Client: Which surface does this minibinder cover? The target is a phage integrase SAM-like domain-containing protein from Clostridium, possibly just one domain of it.

Target sequence: MNIWVLLKKFSEIYLEYESLYREKNTIEMKEYSLKKFKILNDMLLKDISNLDIQKCIDIMIKDGLSKQTIKNYLSMLKAMFNSAINQFNIITSNPVNNIKLPEDKGLKEKKALTQAQFQHLLDNRGLLNLITLLAL

Starting binder: SLSEEEKYELAKRILREAVPLLREYLPNISPEDVMMMLKDFSAQNGKLKAAGRFFSENMASLLEDYRESQ

Predicted structure:
Amino acid sequence: MNIWVLLKKFSEIYLEYESLYREKNTIEMKEYSLKKFKILNDMLLKDISNLDIQKCIDIMIKDGLSKQTIKNYLSMLKAMFNSAINQFNIITSNPVNNIKLPEDKGLKEKKALTQAQFQHLLDNRGLLNLITLLAL
Amino acid sequence: SLSEEEKYELAKRILREAVPLLREYLPNISPEDVMMMLKDFSAQNGKLKAAGRFFSENMASLLEDYRESQ
Repeated sequence: MNIWVLLKKFSEIYLEYESLYREKNTIEMKEYSLKKFKILNDMLLKDISNLDIQKCIDIMIKDGLSKQTIKNYLSMLKAMFNSAINQFNIITSNPVNNIKLPEDKGLKEKKALTQAQFQHLLDNRGLLNLITLLAL
Repeated sequence: SLSEEEKYELAKRILREAVPLLREYLPNISPEDVMMMLKDFSAQNGKLKAAGRFFSENMASLLEDYRESQ
């Protein structure tokens, strides 16, 4: 594997590799999650820094995504970089580290939704009842 | 309880209603992010865990159906 691989290309290679070992829905989840970092697609995998990833996370915070969903997207990216180290040997360290995530109180500046706010929104429009029915 | 087909139609309805609802507050939120937030919220709520699994297992088809309905 060439160390001069773009993130876009490596994510495709990684998902193809994972498809040999993971169920289809897991691959689909990984694919959607990795798309959240598409602004980095034209960067070489080796050049992506902690700061570049933090910029993506900051956009997600400003877009109002819940903390748990941001954590899950970050986890998927971290797994891909771990594979770049362990299976493909194209980098030596994982840039997904020490990423700042919002405290619940730290999101009060904008319209970002906490889990409680999300629940209230769903409940007020009857969607929580539908999700409950789905879970029975 | 609902059949798998009934659950699928219900999940389609949930996504189709949740997207415009969230866009009232988060105008640029994508259907993919809405689906992810529904899945994650459901997975964290013990009584809703089965819904979280259903969203996860059917995410690609639900999103495709959503895009086709637009």

Consultant: Its three helices cover a largely hydrophobic stretch from the target's L113 to A135, and a more polar patch around the target's Y32, K36, T69 and Y73. All structures here are computer models, and the effects on binding are predicted from them, not measured.

Client: The first round is E17I, in binder helix 1, where the glutamate rests against the target's L127. What happens?

Consultant: It is predicted to be very harmful. Isoleucine still touches L127, but the binder's L21 and E24 lose the target's R125. A beta-branched side chain may disturb how this helix sits.

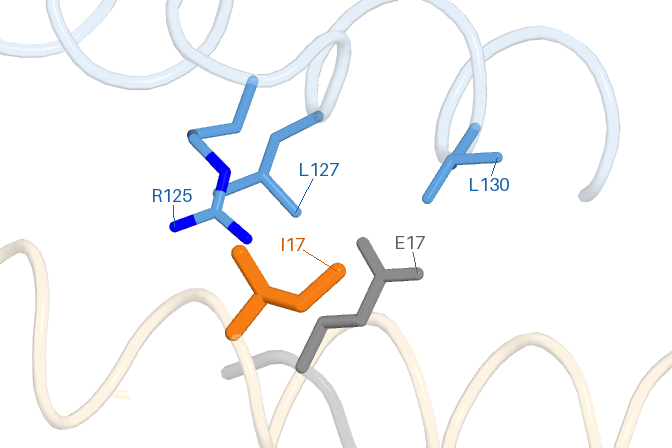
E17I beside the target's R125, L127 and L130, with the old side chain gray, the new one orange and target residues blue. These views use one predicted model apiece and draw its polar contacts as dashes; some don't hold up in repeat predictions, and the text doesn't count them.

Client: And R67E, in helix 3? The arginine only grazes the target's Y32.

Consultant: The prediction is essentially unchanged, so the starting design remains the current lead. Glutamate hydrogen-bonds to Y32 and pairs with the target's K36, but the binder's D33 loses its own bridge to K36, perhaps cancelling the benefit.

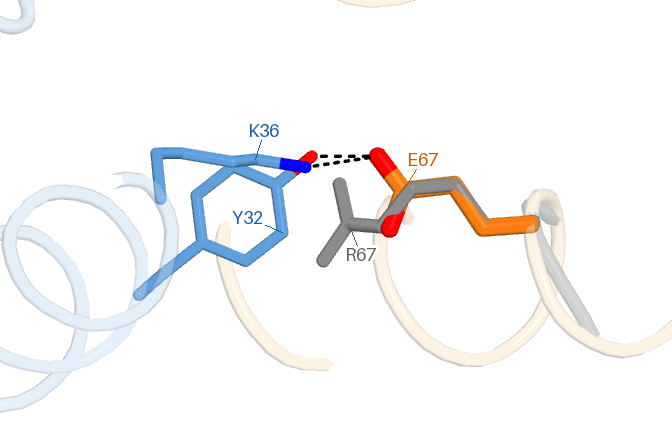
R67E with the target's Y32 and K36.

Client: What about E24D? This helix 1 glutamate forms a salt bridge with the target's R125.

Consultant: It comes out behind in the prediction. Aspartate keeps the charge but holds no steady contact, probably because it is too short to reach.

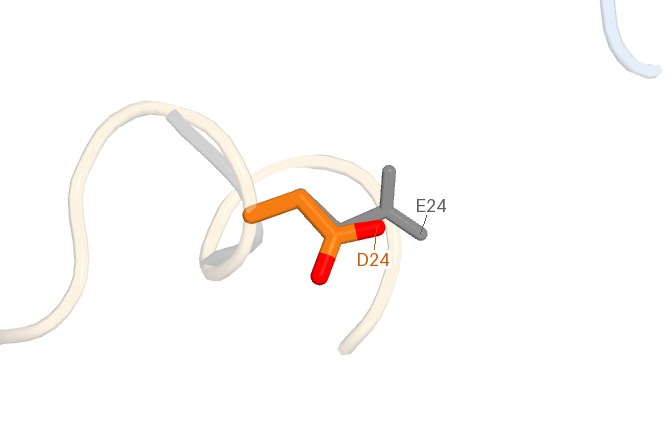
E24D, with no target residue near enough to draw.

Client: I14, also in helix 1, nestles among the target's L130, I131 and L134. How does I14Y fare?

Consultant: It is a large predicted loss. Tyrosine touches the target's L127 and I131 but gives up L130 and L134. The ring seems too bulky for the space isoleucine fills.

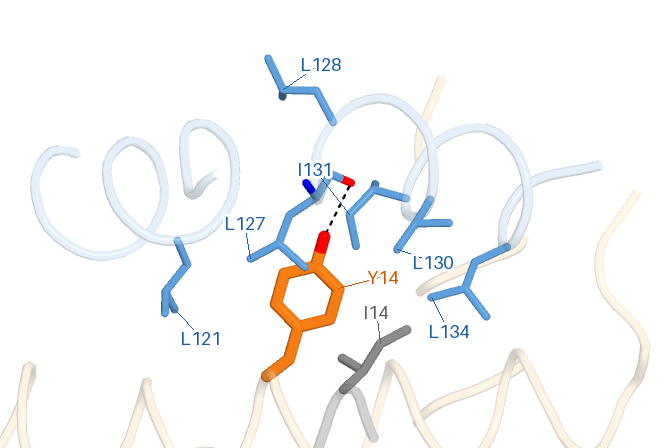
I14Y among target residues including L127, L130, I131 and L134.

Client: In helix 2, F41 lies against the target's F118, Q119, L122 and L128. What does F41S do?

Consultant: That variant is predicted to bind far more weakly. Serine still touches F118 and hydrogen-bonds to Q119, but leaves both leucines. A polar bond apparently cannot repay the loss of a buried ring.

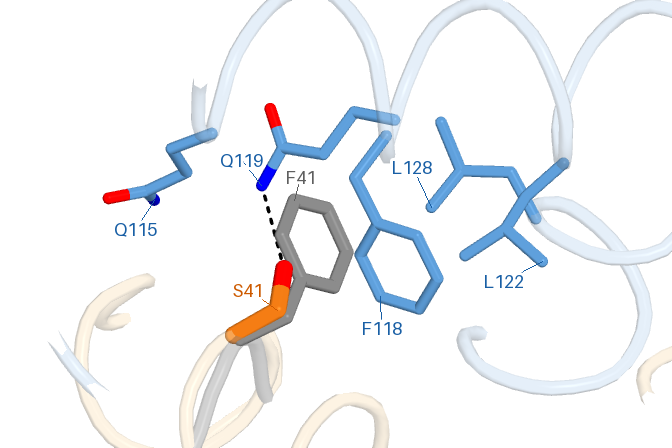
F41S with the target's Q115, F118, Q119, L122 and L128.

Client: Next is A60Y, in helix 3, where alanine touches the target's E28.

Consultant: This is predicted to be damaging. Tyrosine reaches the target's M29 and Y32, while the binder's D33 loses the target's K36 and L65. Accommodating the ring may displace neighboring contacts.

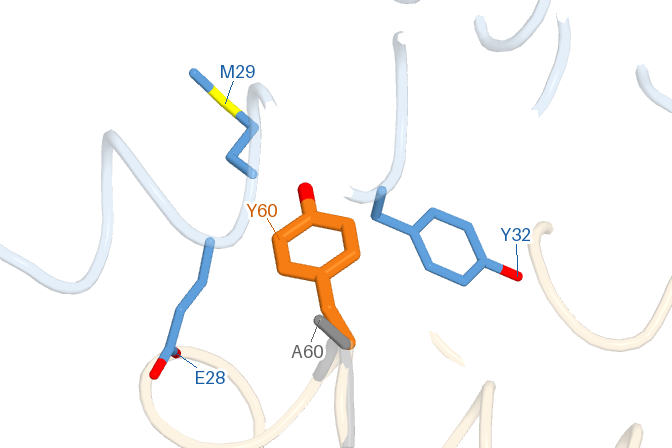
A60Y with the target's E28, M29 and Y32.

Client: And M37Y? The helix 2 methionine contacts the target's L65, T69 and F118.

Consultant: The current lead stays ahead in the prediction. Tyrosine meets the target's L113 and F118, but the binder shifts and its D33 loses the bridge to the target's K36. The rigid ring probably fits less easily than a flexible chain.

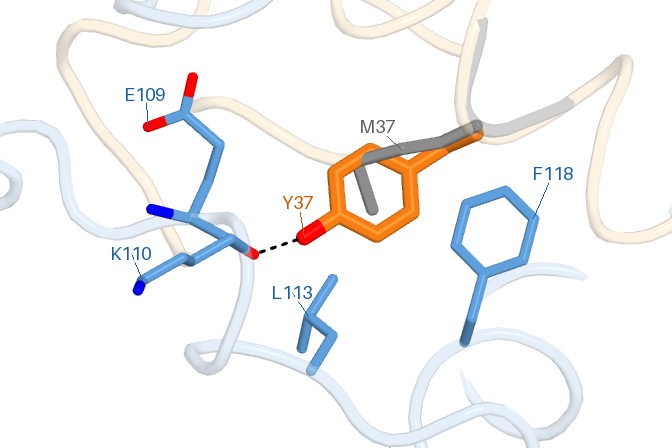
M37Y with the target's E109, K110, L113 and F118.

Client: The binder's E32, in helix 2, leans on the target's Y32. What comes of E32D?

Consultant: It is predicted to be helpful and becomes the current lead. Aspartate hydrogen-bonds to the target's Y32 and Y73 and takes over the bridge to K36. The binder's D33 now bonds to the target's S66, and its S30 meets the target's L65. The shorter side chain seems to place its charge where these polar partners converge.

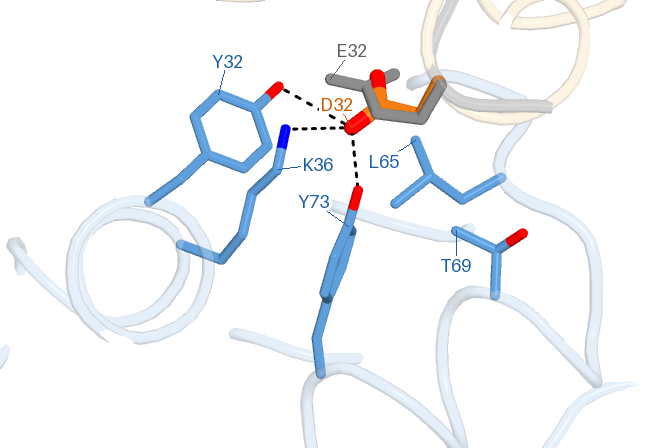
E32D with the target's Y32, K36, L65, T69 and Y73.

Client: Building on that, how about S56P? This helix 3 serine just brushes the target's N25.

Consultant: The predicted loss is large. Proline only skims the target's E28 and M29, so direct contacts explain little. Lacking a backbone NH, it may distort the helix.

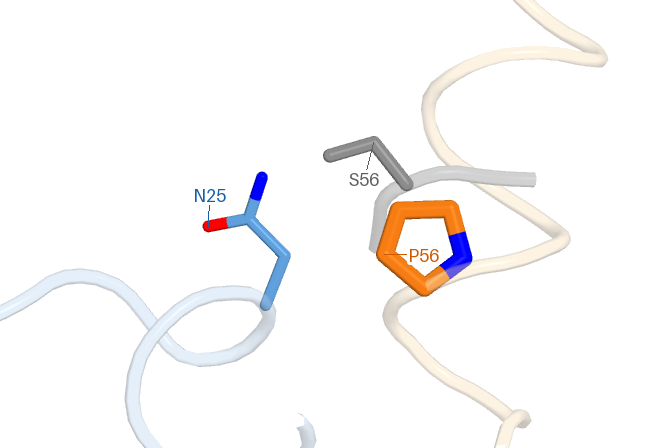
S56P near the target's N25.

Client: A51, in the same helix, sits against the target's L134 and A135. What about A51L?

Consultant: It falls far behind in the prediction. Leucine adds the target's I131, but the binder's L48 and A50 lose the target's T132 and A135, respectively. The extra bulk likely props the helix away.

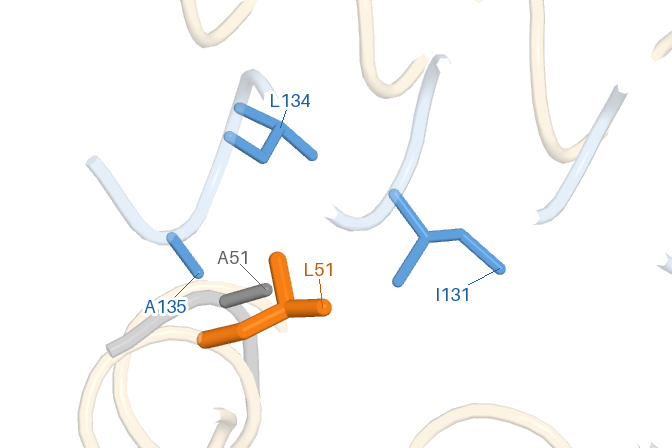
A51L with the target's I131, L134 and A135.

Client: D33, in helix 2, hydrogen-bonds to the target's T69 and to both side chain and backbone of S66. How does D33Y do?

Consultant: It is predicted to be highly damaging. Tyrosine finds no stable partner, and the binder's D32 loses its bond to the target's Y32. A compact hydrogen-bond acceptor appears to hold this patch together.

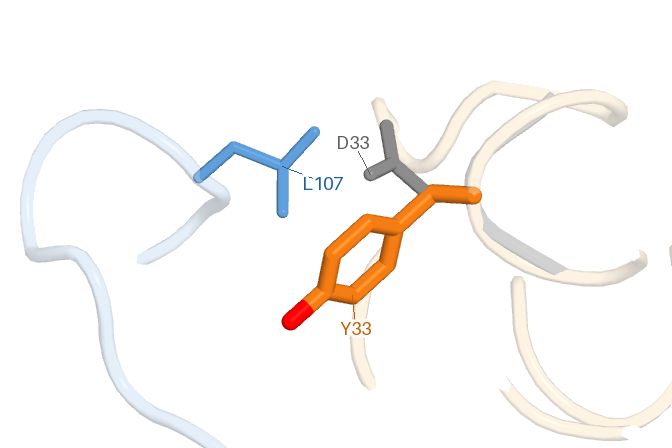
D33Y near the target's L107.

Client: And S30F, in the loop before helix 2? The serine touches the target's L65.

Consultant: Predicted binding is much weaker. Phenylalanine makes no lasting contact, and the binder's D32 loses its bond to the target's Y32 and its bridge to K36. Serine may suit this turn by being small, or by capping the helix.

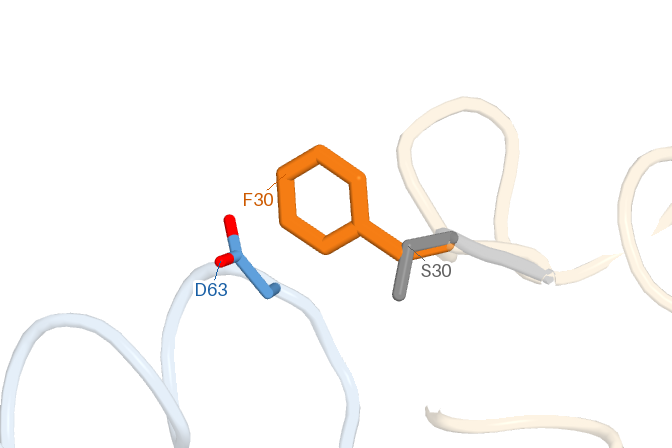
S30F near the target's D63.

Client: Back at the binder's E24, which pairs with the target's R125, what does E24I do?

Consultant: It is predicted to be harmless, with no gain, so E24 stays. Isoleucine hardly touches R125, which suggests the bridge is dispensable. Losing it therefore cannot fully explain E24D; aspartate's poor fit in helices may contribute.

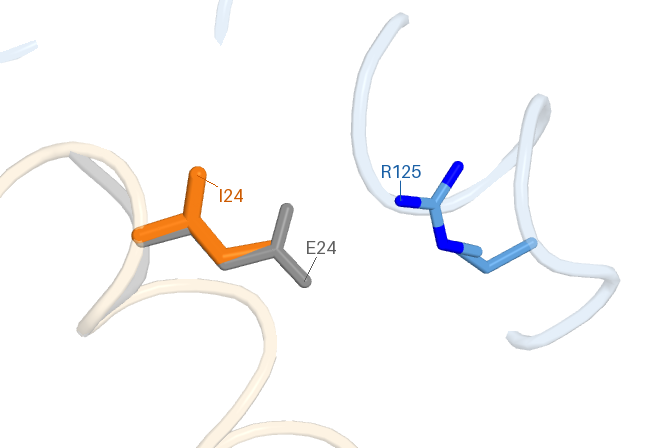
E24I beside the target's R125.

Client: In the current lead, A60 contacts the target's E28, M29 and Y32. What about A60N?

Consultant: The prediction shows a heavy loss. Asparagine keeps no steady contact, and the binder's E64 loses its salt bridge to the target's K35. With tyrosine also behind, this spot seems to prefer a small nonpolar residue.

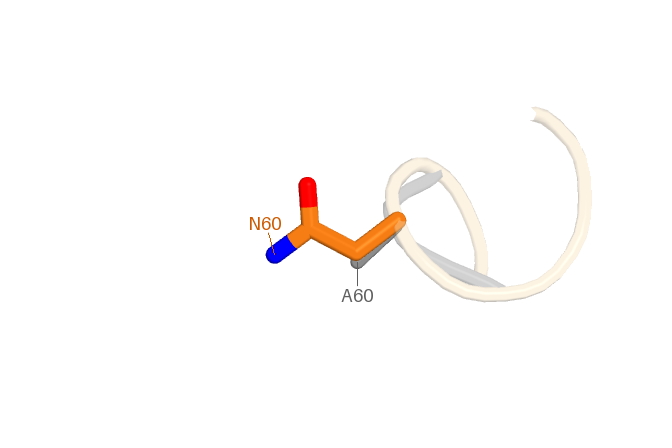
A60N, with no target residue within drawing range.

Client: The binder's M37 now touches just the target's F118. How does M37Q fare?

Consultant: It is predicted to bind more tightly, making E32D/M37Q the current lead. Glutamine keeps F118, while the binder's L21 gains the target's L122 and its S30 gains the target's G64. A slender, flexible polar chain may let the binder settle better, though its own contacts do not explain the gain.

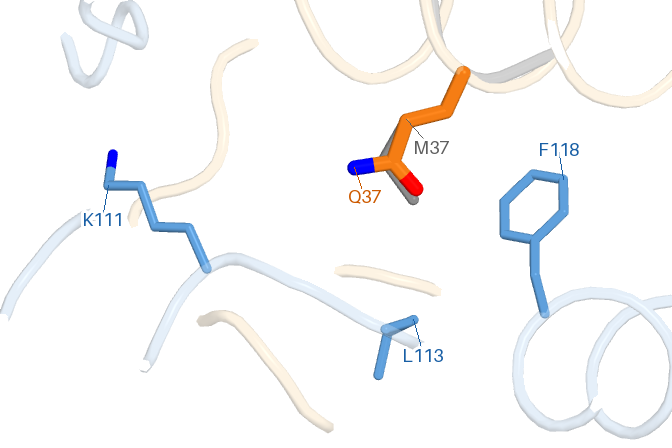
M37Q with the target's K111, L113 and F118.

Client: What about D33K, where the aspartate still bonds to the target's S66 and T69?

Consultant: It is predicted to be severely harmful. Lysine holds no steady contact, the binder shifts, and its S30 leaves the target's G64 and L65. Like tyrosine, lysine presumably cannot reproduce aspartate's short-range hydrogen bonds.

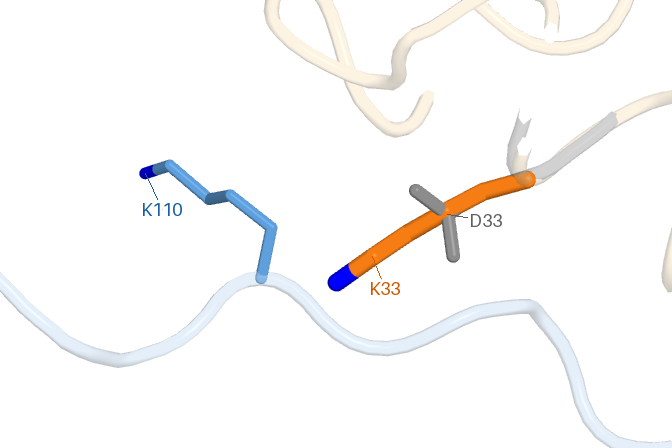
D33K near the target's K110.

Client: The binder's N28, in the loop, lightly touches the target's D63 and G64. And N28T?

Consultant: It is predicted to be tolerated, without advantage, and is not kept. Threonine grazes the same residues, so this position probably contributes little directly.

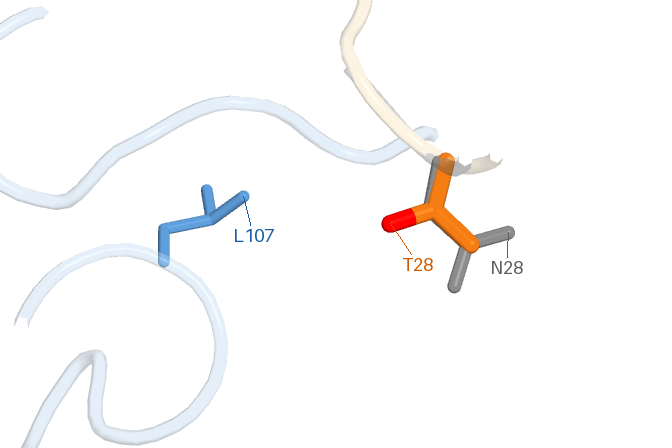
N28T near the target's L107.

Client: L38, in helix 2, rests on the target's F118. What does L38N do?

Consultant: It comes out far behind in the prediction, with no reliable binding arrangement, so its contacts are unknown. A polar amide may disrupt the hydrophobic interface, the binder's own core, or both.

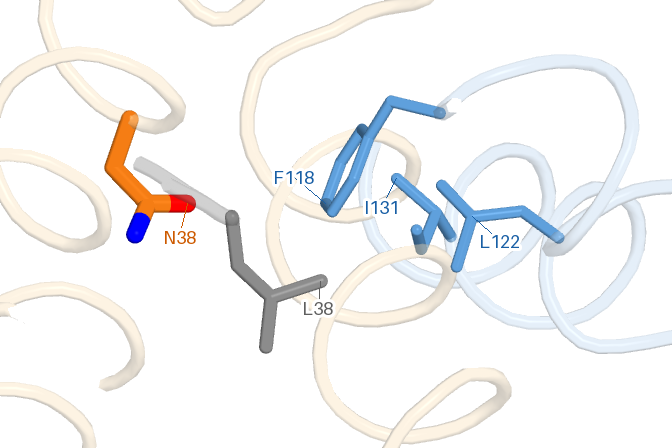
L38N overlaid on the earlier design's pose, with the target's F118, L122 and I131.

Client: Which design is best overall?

Consultant: E32D/M37Q, which is far ahead of the start in the prediction and has a confidently modelled interface.

Final binder: SLSEEEKYELAKRILREAVPLLREYLPNISPDDVMMQLKDFSAQNGKLKAAGRFFSENMASLLEDYRESQ

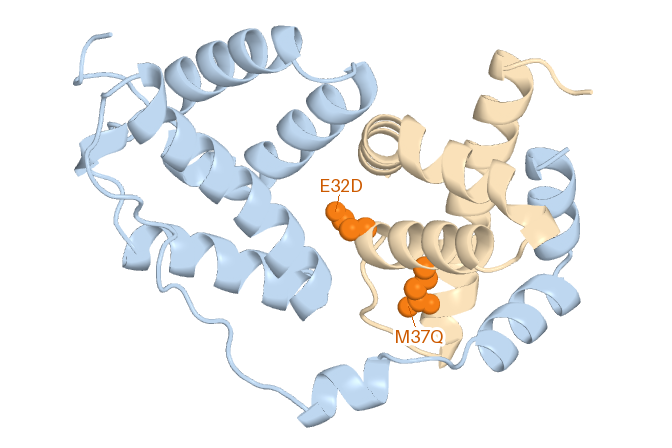
The whole final complex, with the target pale blue, the binder pale orange and the mutated side chains as orange spheres.

Client: So what does this target want from a binder?

Consultant: On the hydrophobic stretch, the predictions favor closely fitted nonpolar side chains: the binder's F41 against the target's F118, L122 and L128, its L38 on F118, and its I14 against L130 and I131. Alanine suits binder positions 51 and 60, where the helix seems to lie close to the target.

At the polar patch, they favor short acidic residues: the binder's D32 for the target's Y32, K36 and Y73, and its D33 for S66 and T69, with a small S30 nearby. Glutamine is preferred at binder position 37, and glutamate over isoleucine at 17. Binder positions 24, 28 and 67 allow some variation, though aspartate at 24 is a predicted loss.

The predictions argue against bulky rings at binder positions 14, 30, 33, 37 and 60, small polar replacements at 38 and 41, lysine at 33 and proline at 56. They favor a new contact only when the surrounding fit holds up.